# Comparing antibody variants against a DUF2442 domain-containing protein

The target is a DUF2442 domain-containing protein: MYLAIMNVKPLIDYQLLLTFENGEKRIFDMKPYLDKGIFKELKDEKKFKSVRVSFDSIEWCNQADIDPEVLYEKSVKYSLQ

The starting Fv, numbered sequentially along VH and VL, is the first baseline: VH: QVQLQESGPGLVKPSETLSLTCTVSGFSGSILIIHWVRQAPGKGLEWLGVINRNGQKKYNTPFTSRLTISVDTSKNQFSLKLSSVTAADTAVYYCARAITRILYHWGQGTLVTVSS VL: EIVLTQSPDFQSVTPKEKVTITCRASQSIVSALHWYQQKPDQSPKLLIKHASTLMSGIPSRFSGSGSGTDFTLTINSLEAEDAATYYCQQTVIRPRTFGQGTKLEIK

Backbone model:
């Protein structure tokens, strides 16, 4: 199912807190990507923290982005207390 | 059944401005993202830029000085203007609705010929 | 900018043969590679997204594989209607770039 990203917050240890358009919040781990192509640049913490919502997904300052279907499928549920 | 239809003049003189409209119908969602792609005769596909209904837009770098993409939300229309055209701008111009940057629904395309 | 190089540029094919088209990226695009089919005088049509996900309504003879830099589109038993130009597209970074195309013709 396609869900657009409404909000993104960079966390410690290269994790992202994502809010999808249905209100669901999930944690996405970037570490598996950090040795691949353009995503290698995101090991730099300043670049990693540049992430923002762009159109229907997220984008970093080097213009790399990830498909929201991938972000949803590869993330885990965020537990709110 | 999202449908996209490009329209505009088929012939434009060199140095003038090419102007196209993309009308979107059959769409009921809140997020609408339109890409413009062109294809010179016998050639491959060239990405021009993207715009959403909020007017957020990005252009392919070679076109940033000549290309304007815009939206008129009251008419559900997206526009492309390319200034200072030459014969190299002769192409079929497509608008396409993107989901996630992937171009799911394409218009039929409109040929624009730049000729004196 | 990420350059996508398709191979071959042209191929004459016989119906019912297996056809393989490749797309190589100048750097890793993970799996953000999509395939389009363009028949003569028609607009492109999305066949496969995310390297291997077949779009609804596309015949099962089409498949895609690969990740990183090397990707393949396969037509397992070619039909005459599959004569078209095929394009790959990457979406990991702007500008969105396409391969140069692979034209399939029927012998």

None of these antibodies has been made or tested, so every structure and binding effect is a prediction.

## 1. VH Ile33Lys/Tyr104Ile

Does binding drop with VH Ile33Lys/Tyr104Ile? Yes, it is predicted to drop. VH Lys33 keeps isoleucine's contacts with target Phe55 and Asp56 and adds a salt bridge to the latter, but VH Thr100 loses its backbone hydrogen bond to that aspartate. VH 104 also stops grazing target Glu69. Either replacement could be responsible.

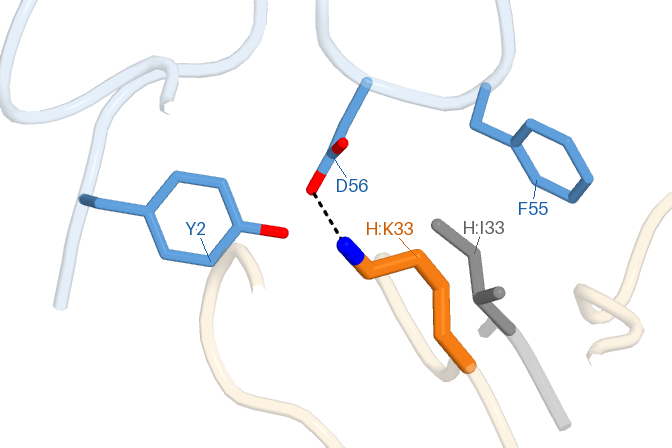
VH Ile33Lys beside target Phe55 and Asp56, with the old side chain gray, the new one orange and target residues blue. Each close-up shows one of several predicted models, with close polar atoms joined by dashes; some don't hold up in repeat predictions, and the text doesn't count them.

## 2. VH Thr100Tyr

VH Thr100Tyr would impair recognition: true? True, according to the prediction. Tyrosine still rests against target Tyr2, Asp67 and Pro68 and reaches Glu69, but threonine's hydrogen bonds to Asp56 and Asp67 disappear. Extra surface seems a poor trade for those bonds.

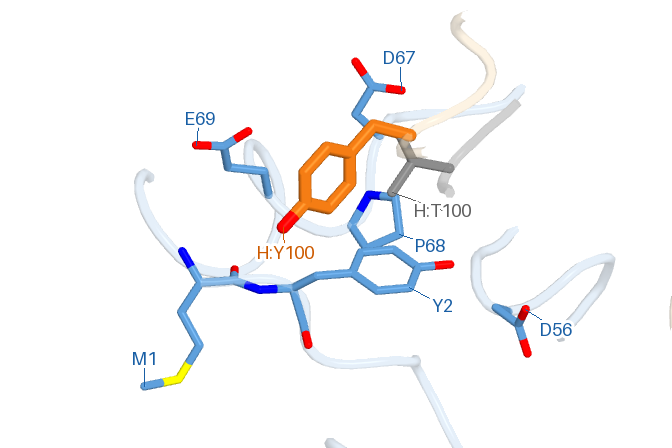
VH Thr100Tyr among target Tyr2, Asp56, Asp67, Pro68 and Glu69.

## 3. VL His50Asn/Thr91Tyr

Would VL His50Asn/Thr91Tyr raise or lower predicted binding? Lower it, sharply. In the baseline, VL His50 hydrogen-bonds to target Asp67 and touches Glu69, while VL Thr91 skims target Asp65. The variant cannot be placed reliably on the target, so its contacts offer no explanation.

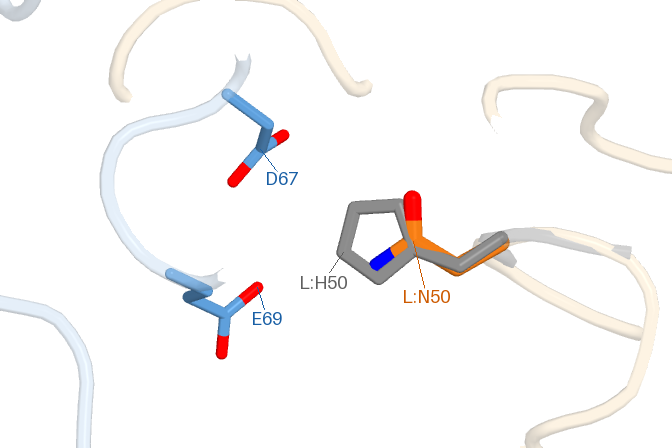
VL His50Asn near target Asp67 and Glu69, with the variant overlaid on the baseline pose.

## 4. VL Val92Asn

Is VL Val92Asn a gain, a loss or a wash? A predicted loss. Valine sits against target Phe39 and pairs its backbone with that of Asp65, whereas asparagine makes only glancing contacts. A polar amide probably suits this aromatic patch poorly.

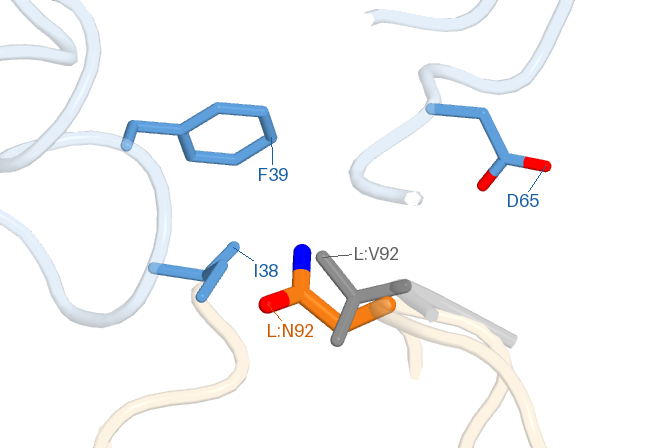
VL Val92Asn facing target Ile38, Phe39 and Asp65.

## 5. VL Ile93Ala

Does VL Ile93Ala lose or gain affinity? It gains predicted affinity and becomes the baseline. Isoleucine presses against target Ile38 and Gln63, which alanine only brushes. Trimming the side chain may let CDR-L3 settle more comfortably, though the contacts alone do not explain the gain.

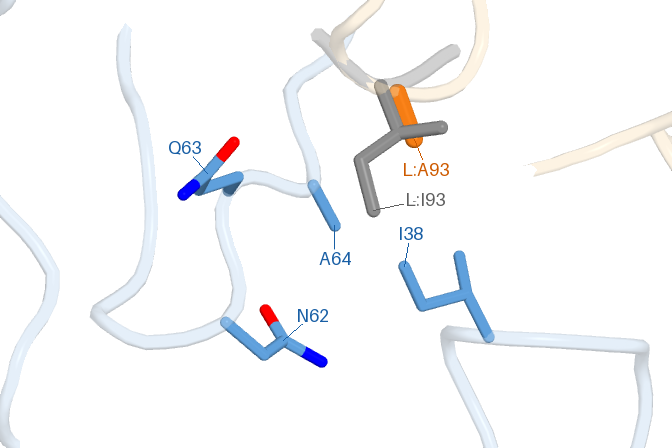
VL Ile93Ala beside target Ile38, Gln63 and Ala64.

## 6. VL Ala93Thr

Does binding fall with VL Ala93Thr? No, it holds about steady in the prediction. Threonine restores packing against target Ile38 and hydrogen-bonds to the Gln63 backbone, perhaps just repaying the cost of taking its hydroxyl out of water. Alanine stays.

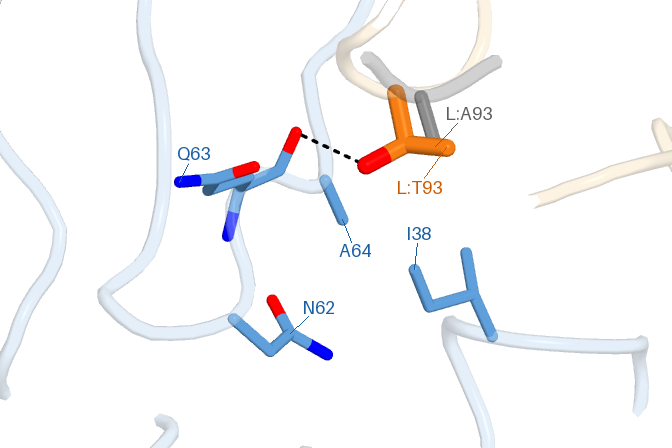
VL Ala93Thr beside target Ile38, Gln63 and Ala64.

## 7. VH Arg101Glu

Is it true that VH Arg101Glu would impair recognition? Yes, the predicted damage is severe. Arginine forms salt bridges with target Asp65 and Asp67 and a hydrogen bond to the Ile66 backbone. Glutamate loses these and puts a negative charge near Asp65, which probably repels it.

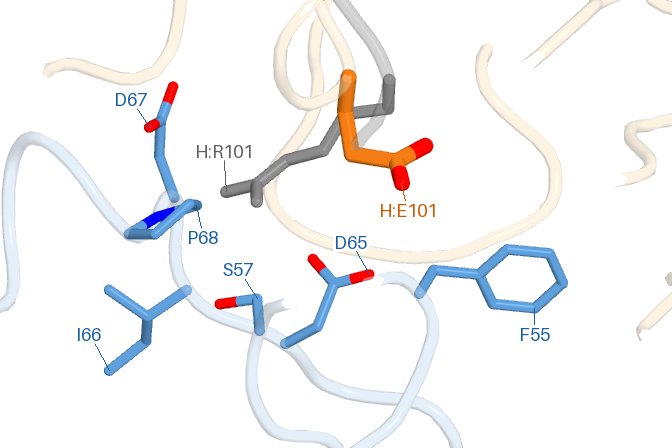
VH Arg101Glu near target Asp65, Ile66 and Asp67.

## 8. VL Arg94Gln

Should VL Arg94Gln raise or lower binding? Neither: predicted binding is about unchanged, and arginine stays. Glutamine gives up the salt bridge to target Glu59 but gains a backbone hydrogen bond with Gln63. Meanwhile, VH Lys58 pairs with that glutamate, which may compensate.

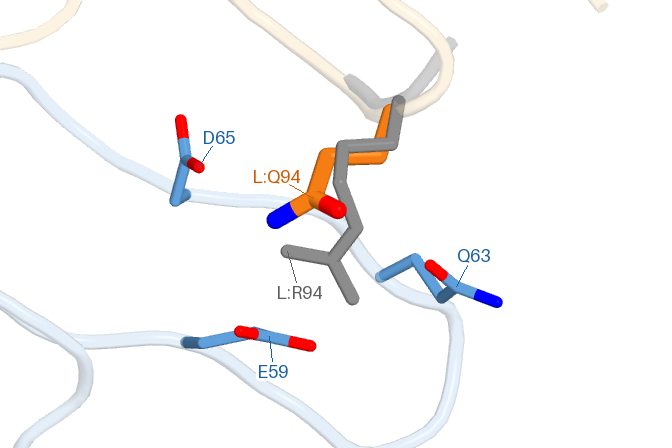
VL Arg94Gln among target Glu59, Gln63 and Asp65.

## 9. VH Arg101Lys

A quick check on VH Arg101Lys: gain, loss or wash? A computed loss. Lysine keeps the salt bridge to target Asp65, but loses the one to Asp67 and the bond to the Ile66 backbone. Positive charge alone is apparently not enough here.

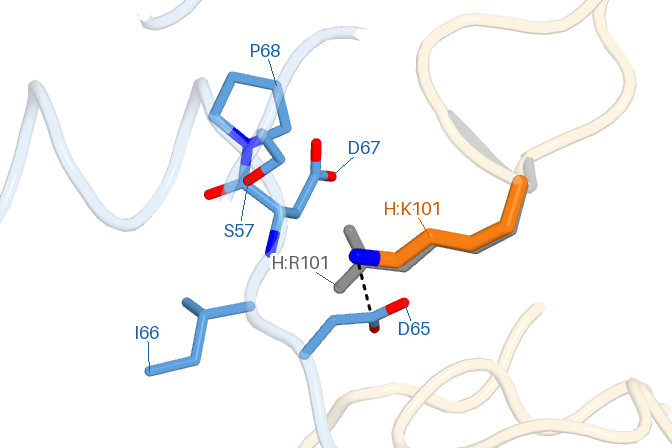
VH Arg101Lys near target Asp65, Ile66 and Asp67.

## 10. VH Ile99Val/VL Thr91Arg

Does VH Ile99Val/VL Thr91Arg lose or gain affinity? It is predicted to lose a great deal. The shorter VH Val99 keeps target Tyr2 but lets go of Pro68. VL Arg91 turns a faint contact with target Asp65 into a salt bridge and a backbone hydrogen bond, while VH Arg101 loses its hold on target Ile66. Crowding is plausible, but neither replacement is tested alone.

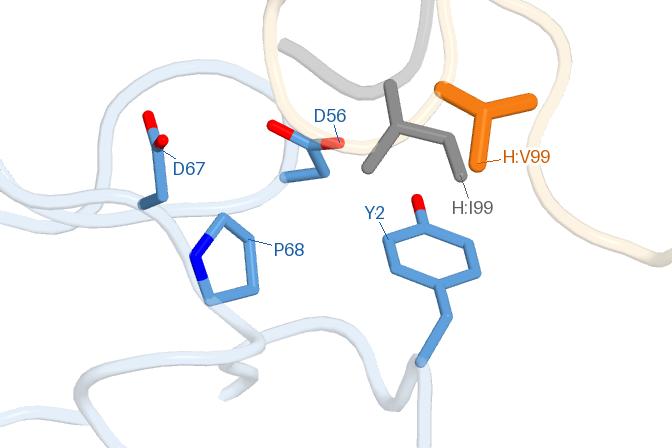
VH Ile99Val beside target Tyr2 and Pro68.

## 11. VH Ala98Ser/Arg101Gln

Does binding drop with VH Ala98Ser/Arg101Gln? No, it is predicted to climb, and both replacements enter the baseline. VH 98 makes no lasting target contact before or after. VH Gln101 gives up arginine's salt bridges but still touches target Asp67. Elsewhere, VH Lys58 pairs with target Glu59, and VL Arg94 meets target Phe55. The interface may settle better overall, though neither replacement can claim the credit alone.

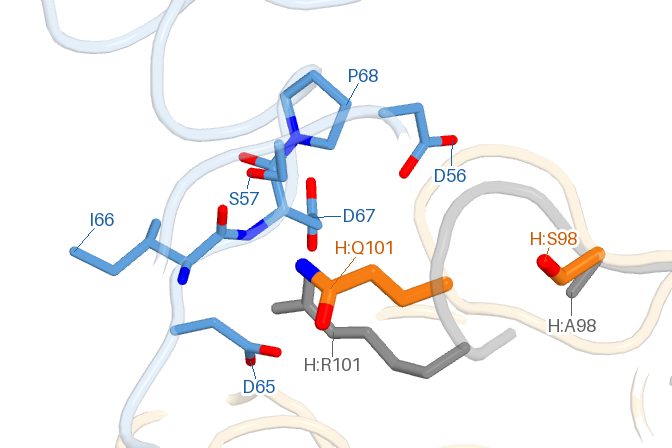
VH Ala98Ser/Arg101Gln with target Asp56, Ser57, Asp65 and Asp67.

## 12. VH Lys58His

VH Lys58His would impair recognition: true? True, and the predicted loss is large. Histidine leans on target Phe55 but forfeits the salt bridge to Glu59. Being shorter and mostly uncharged, it is probably a poor partner for that carboxylate.

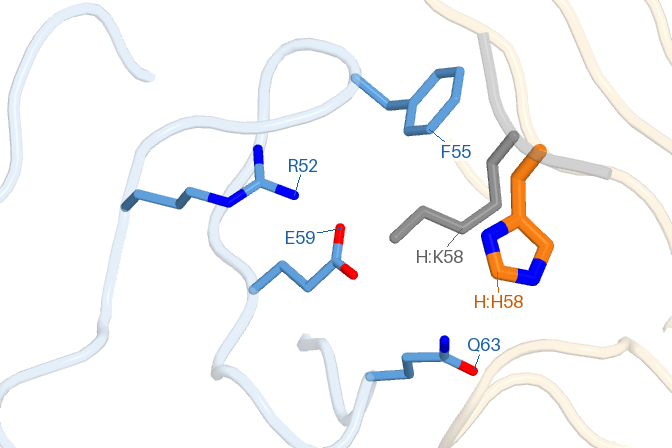
VH Lys58His among target Arg52, Phe55 and Glu59.

## 13. VH Gln101Tyr

Would VH Gln101Tyr be expected to raise or lower binding? Lower it, by a wide margin. Tyrosine trades contact with target Asp67 for packing against Phe55 and a hydrogen bond to the Ser54 backbone. The rigid ring may not fit where glutamine sits.

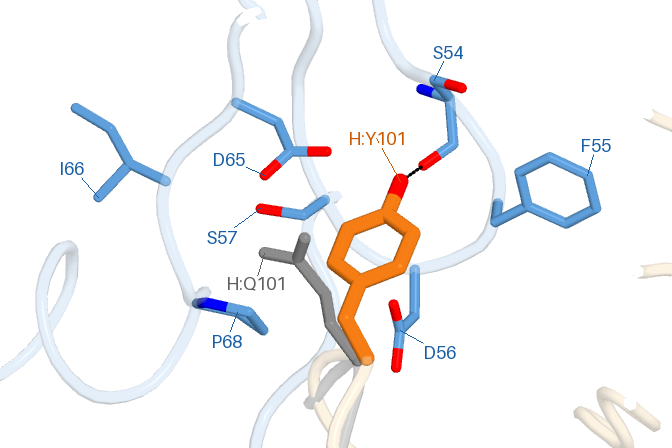
VH Gln101Tyr near target Ser54, Phe55 and Ser57.

## 14. VH Thr100Asn

Gain, loss or wash for VH Thr100Asn? A predicted gain, which is carried forward. Asparagine keeps the backbone hydrogen bond to target Asp56, gives up packing against Pro68, and adds hydrogen bonds to Asp67 and to both the side chain and backbone of Glu69. Its compact amide appears well matched to this acidic patch.

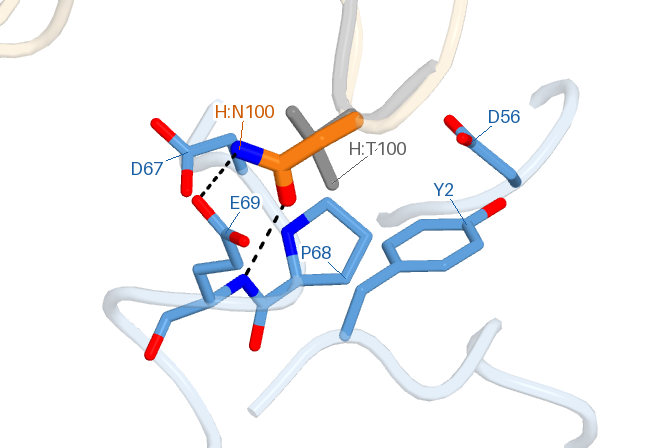
VH Thr100Asn among target Tyr2, Asp56, Asp67 and Glu69.

## 15. VH Asn100Thr/VL Arg94Thr

Does VH Asn100Thr/VL Arg94Thr lose or gain affinity? Predicted affinity falls steeply. Restoring VH Thr100 undoes the previous replacement and removes the hydrogen bonds to target Glu69. VL Thr94 keeps a backbone bond with target Gln63, but loses the contacts arginine now makes with Ser54 and Phe55 and its salt bridges to Glu59 and Asp65. Both replacements may contribute.

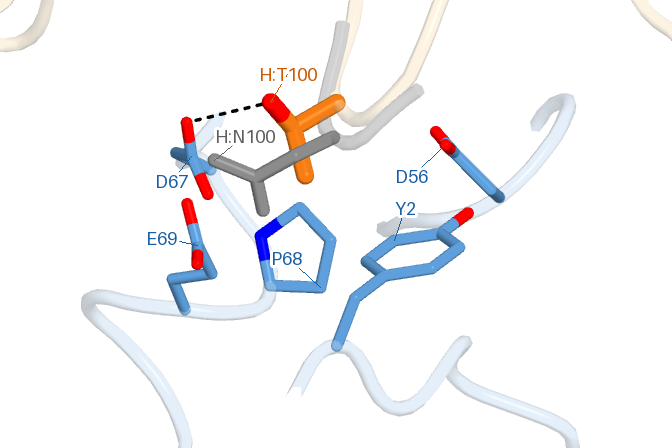
VH Asn100Thr among target Asp56, Asp67, Pro68 and Glu69.

## 16. VL Val92Leu

Does binding drop with VL Val92Leu? Yes, modelled binding drops markedly. Leucine preserves valine's contacts with target Phe39 and Asp65 and adds Ile38. However, VH Gln56 and VH Asn100 lose hydrogen bonds to the target backbone, suggesting that the extra bulk nudges the antibody out of position.

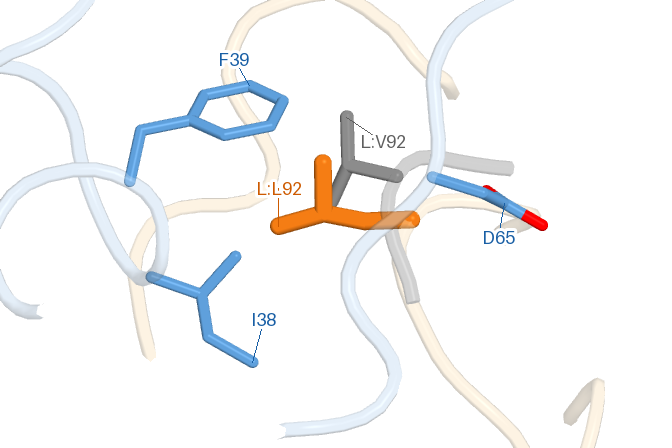
VL Val92Leu facing target Ile38, Phe39 and Asp65.

## 17. VH Ile33His

Is it true that VH Ile33His would impair recognition? Yes, greatly, in the prediction. Histidine stays against target Phe55 and swaps packing against Asp56 for a hydrogen bond. VH Asn100, however, loses its bonds to target Asp67 and the Glu69 backbone, so the ring may disturb CDR-H3.

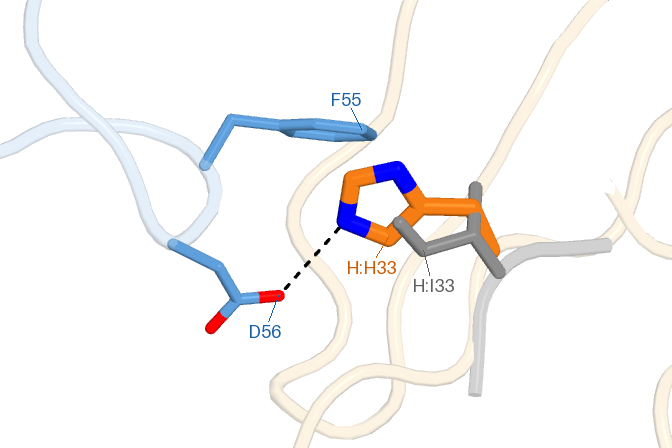
VH Ile33His beside target Phe55 and Asp56, with the baseline binder overlaid on the new pose.

## What this target wants from a binder

The best design carries VH Ala98Ser/Thr100Asn/Arg101Gln and VL Ile93Ala, and is predicted to bind far better than the start: VH: QVQLQESGPGLVKPSETLSLTCTVSGFSGSILIIHWVRQAPGKGLEWLGVINRNGQKKYNTPFTSRLTISVDTSKNQFSLKLSSVTAADTAVYYCARSINQILYHWGQGTLVTVSS VL: EIVLTQSPDFQSVTPKEKVTITCRASQSIVSALHWYQQKPDQSPKLLIKHASTLMSGIPSRFSGSGSGTDFTLTINSLEAEDAATYYCQQTVARPRTFGQGTKLEIK

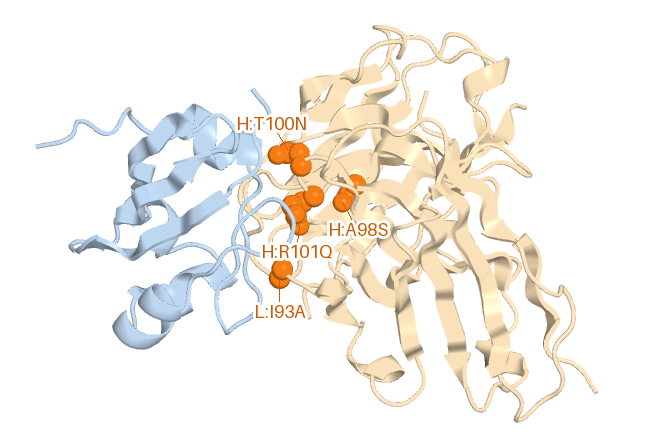
The whole final complex, with the target pale blue, the binder pale orange and side chains that differ from the start as orange spheres.

The predictions favor branched hydrophobic side chains against the target's phenylalanines: VH Ile33 on target Phe55, and VL Val92 on target Phe39, where even leucine seems too large.

Around the acidic surface, they favor keeping VH Lys58 opposite target Glu59. The best design also retains salt bridges from VL Lys49, Arg94 and Arg96, although glutamine is tolerated at VL 94 in an earlier baseline and the other two are never varied. In CDR-H3, neutral amides fare best: VH Asn100 for hydrogen bonds to target Asp67 and Glu69, and VH Gln101 in combination with VH Ser98. VL 93 does best with a small residue, alanine or threonine.

The predictions argue against negative charge at VH 101, tyrosine at VH 100 or 101, histidine at VH 33 or 58, and asparagine at VL 92. More broadly, they disfavor adding a local contact at the expense of hydrogen bonds elsewhere in the interface.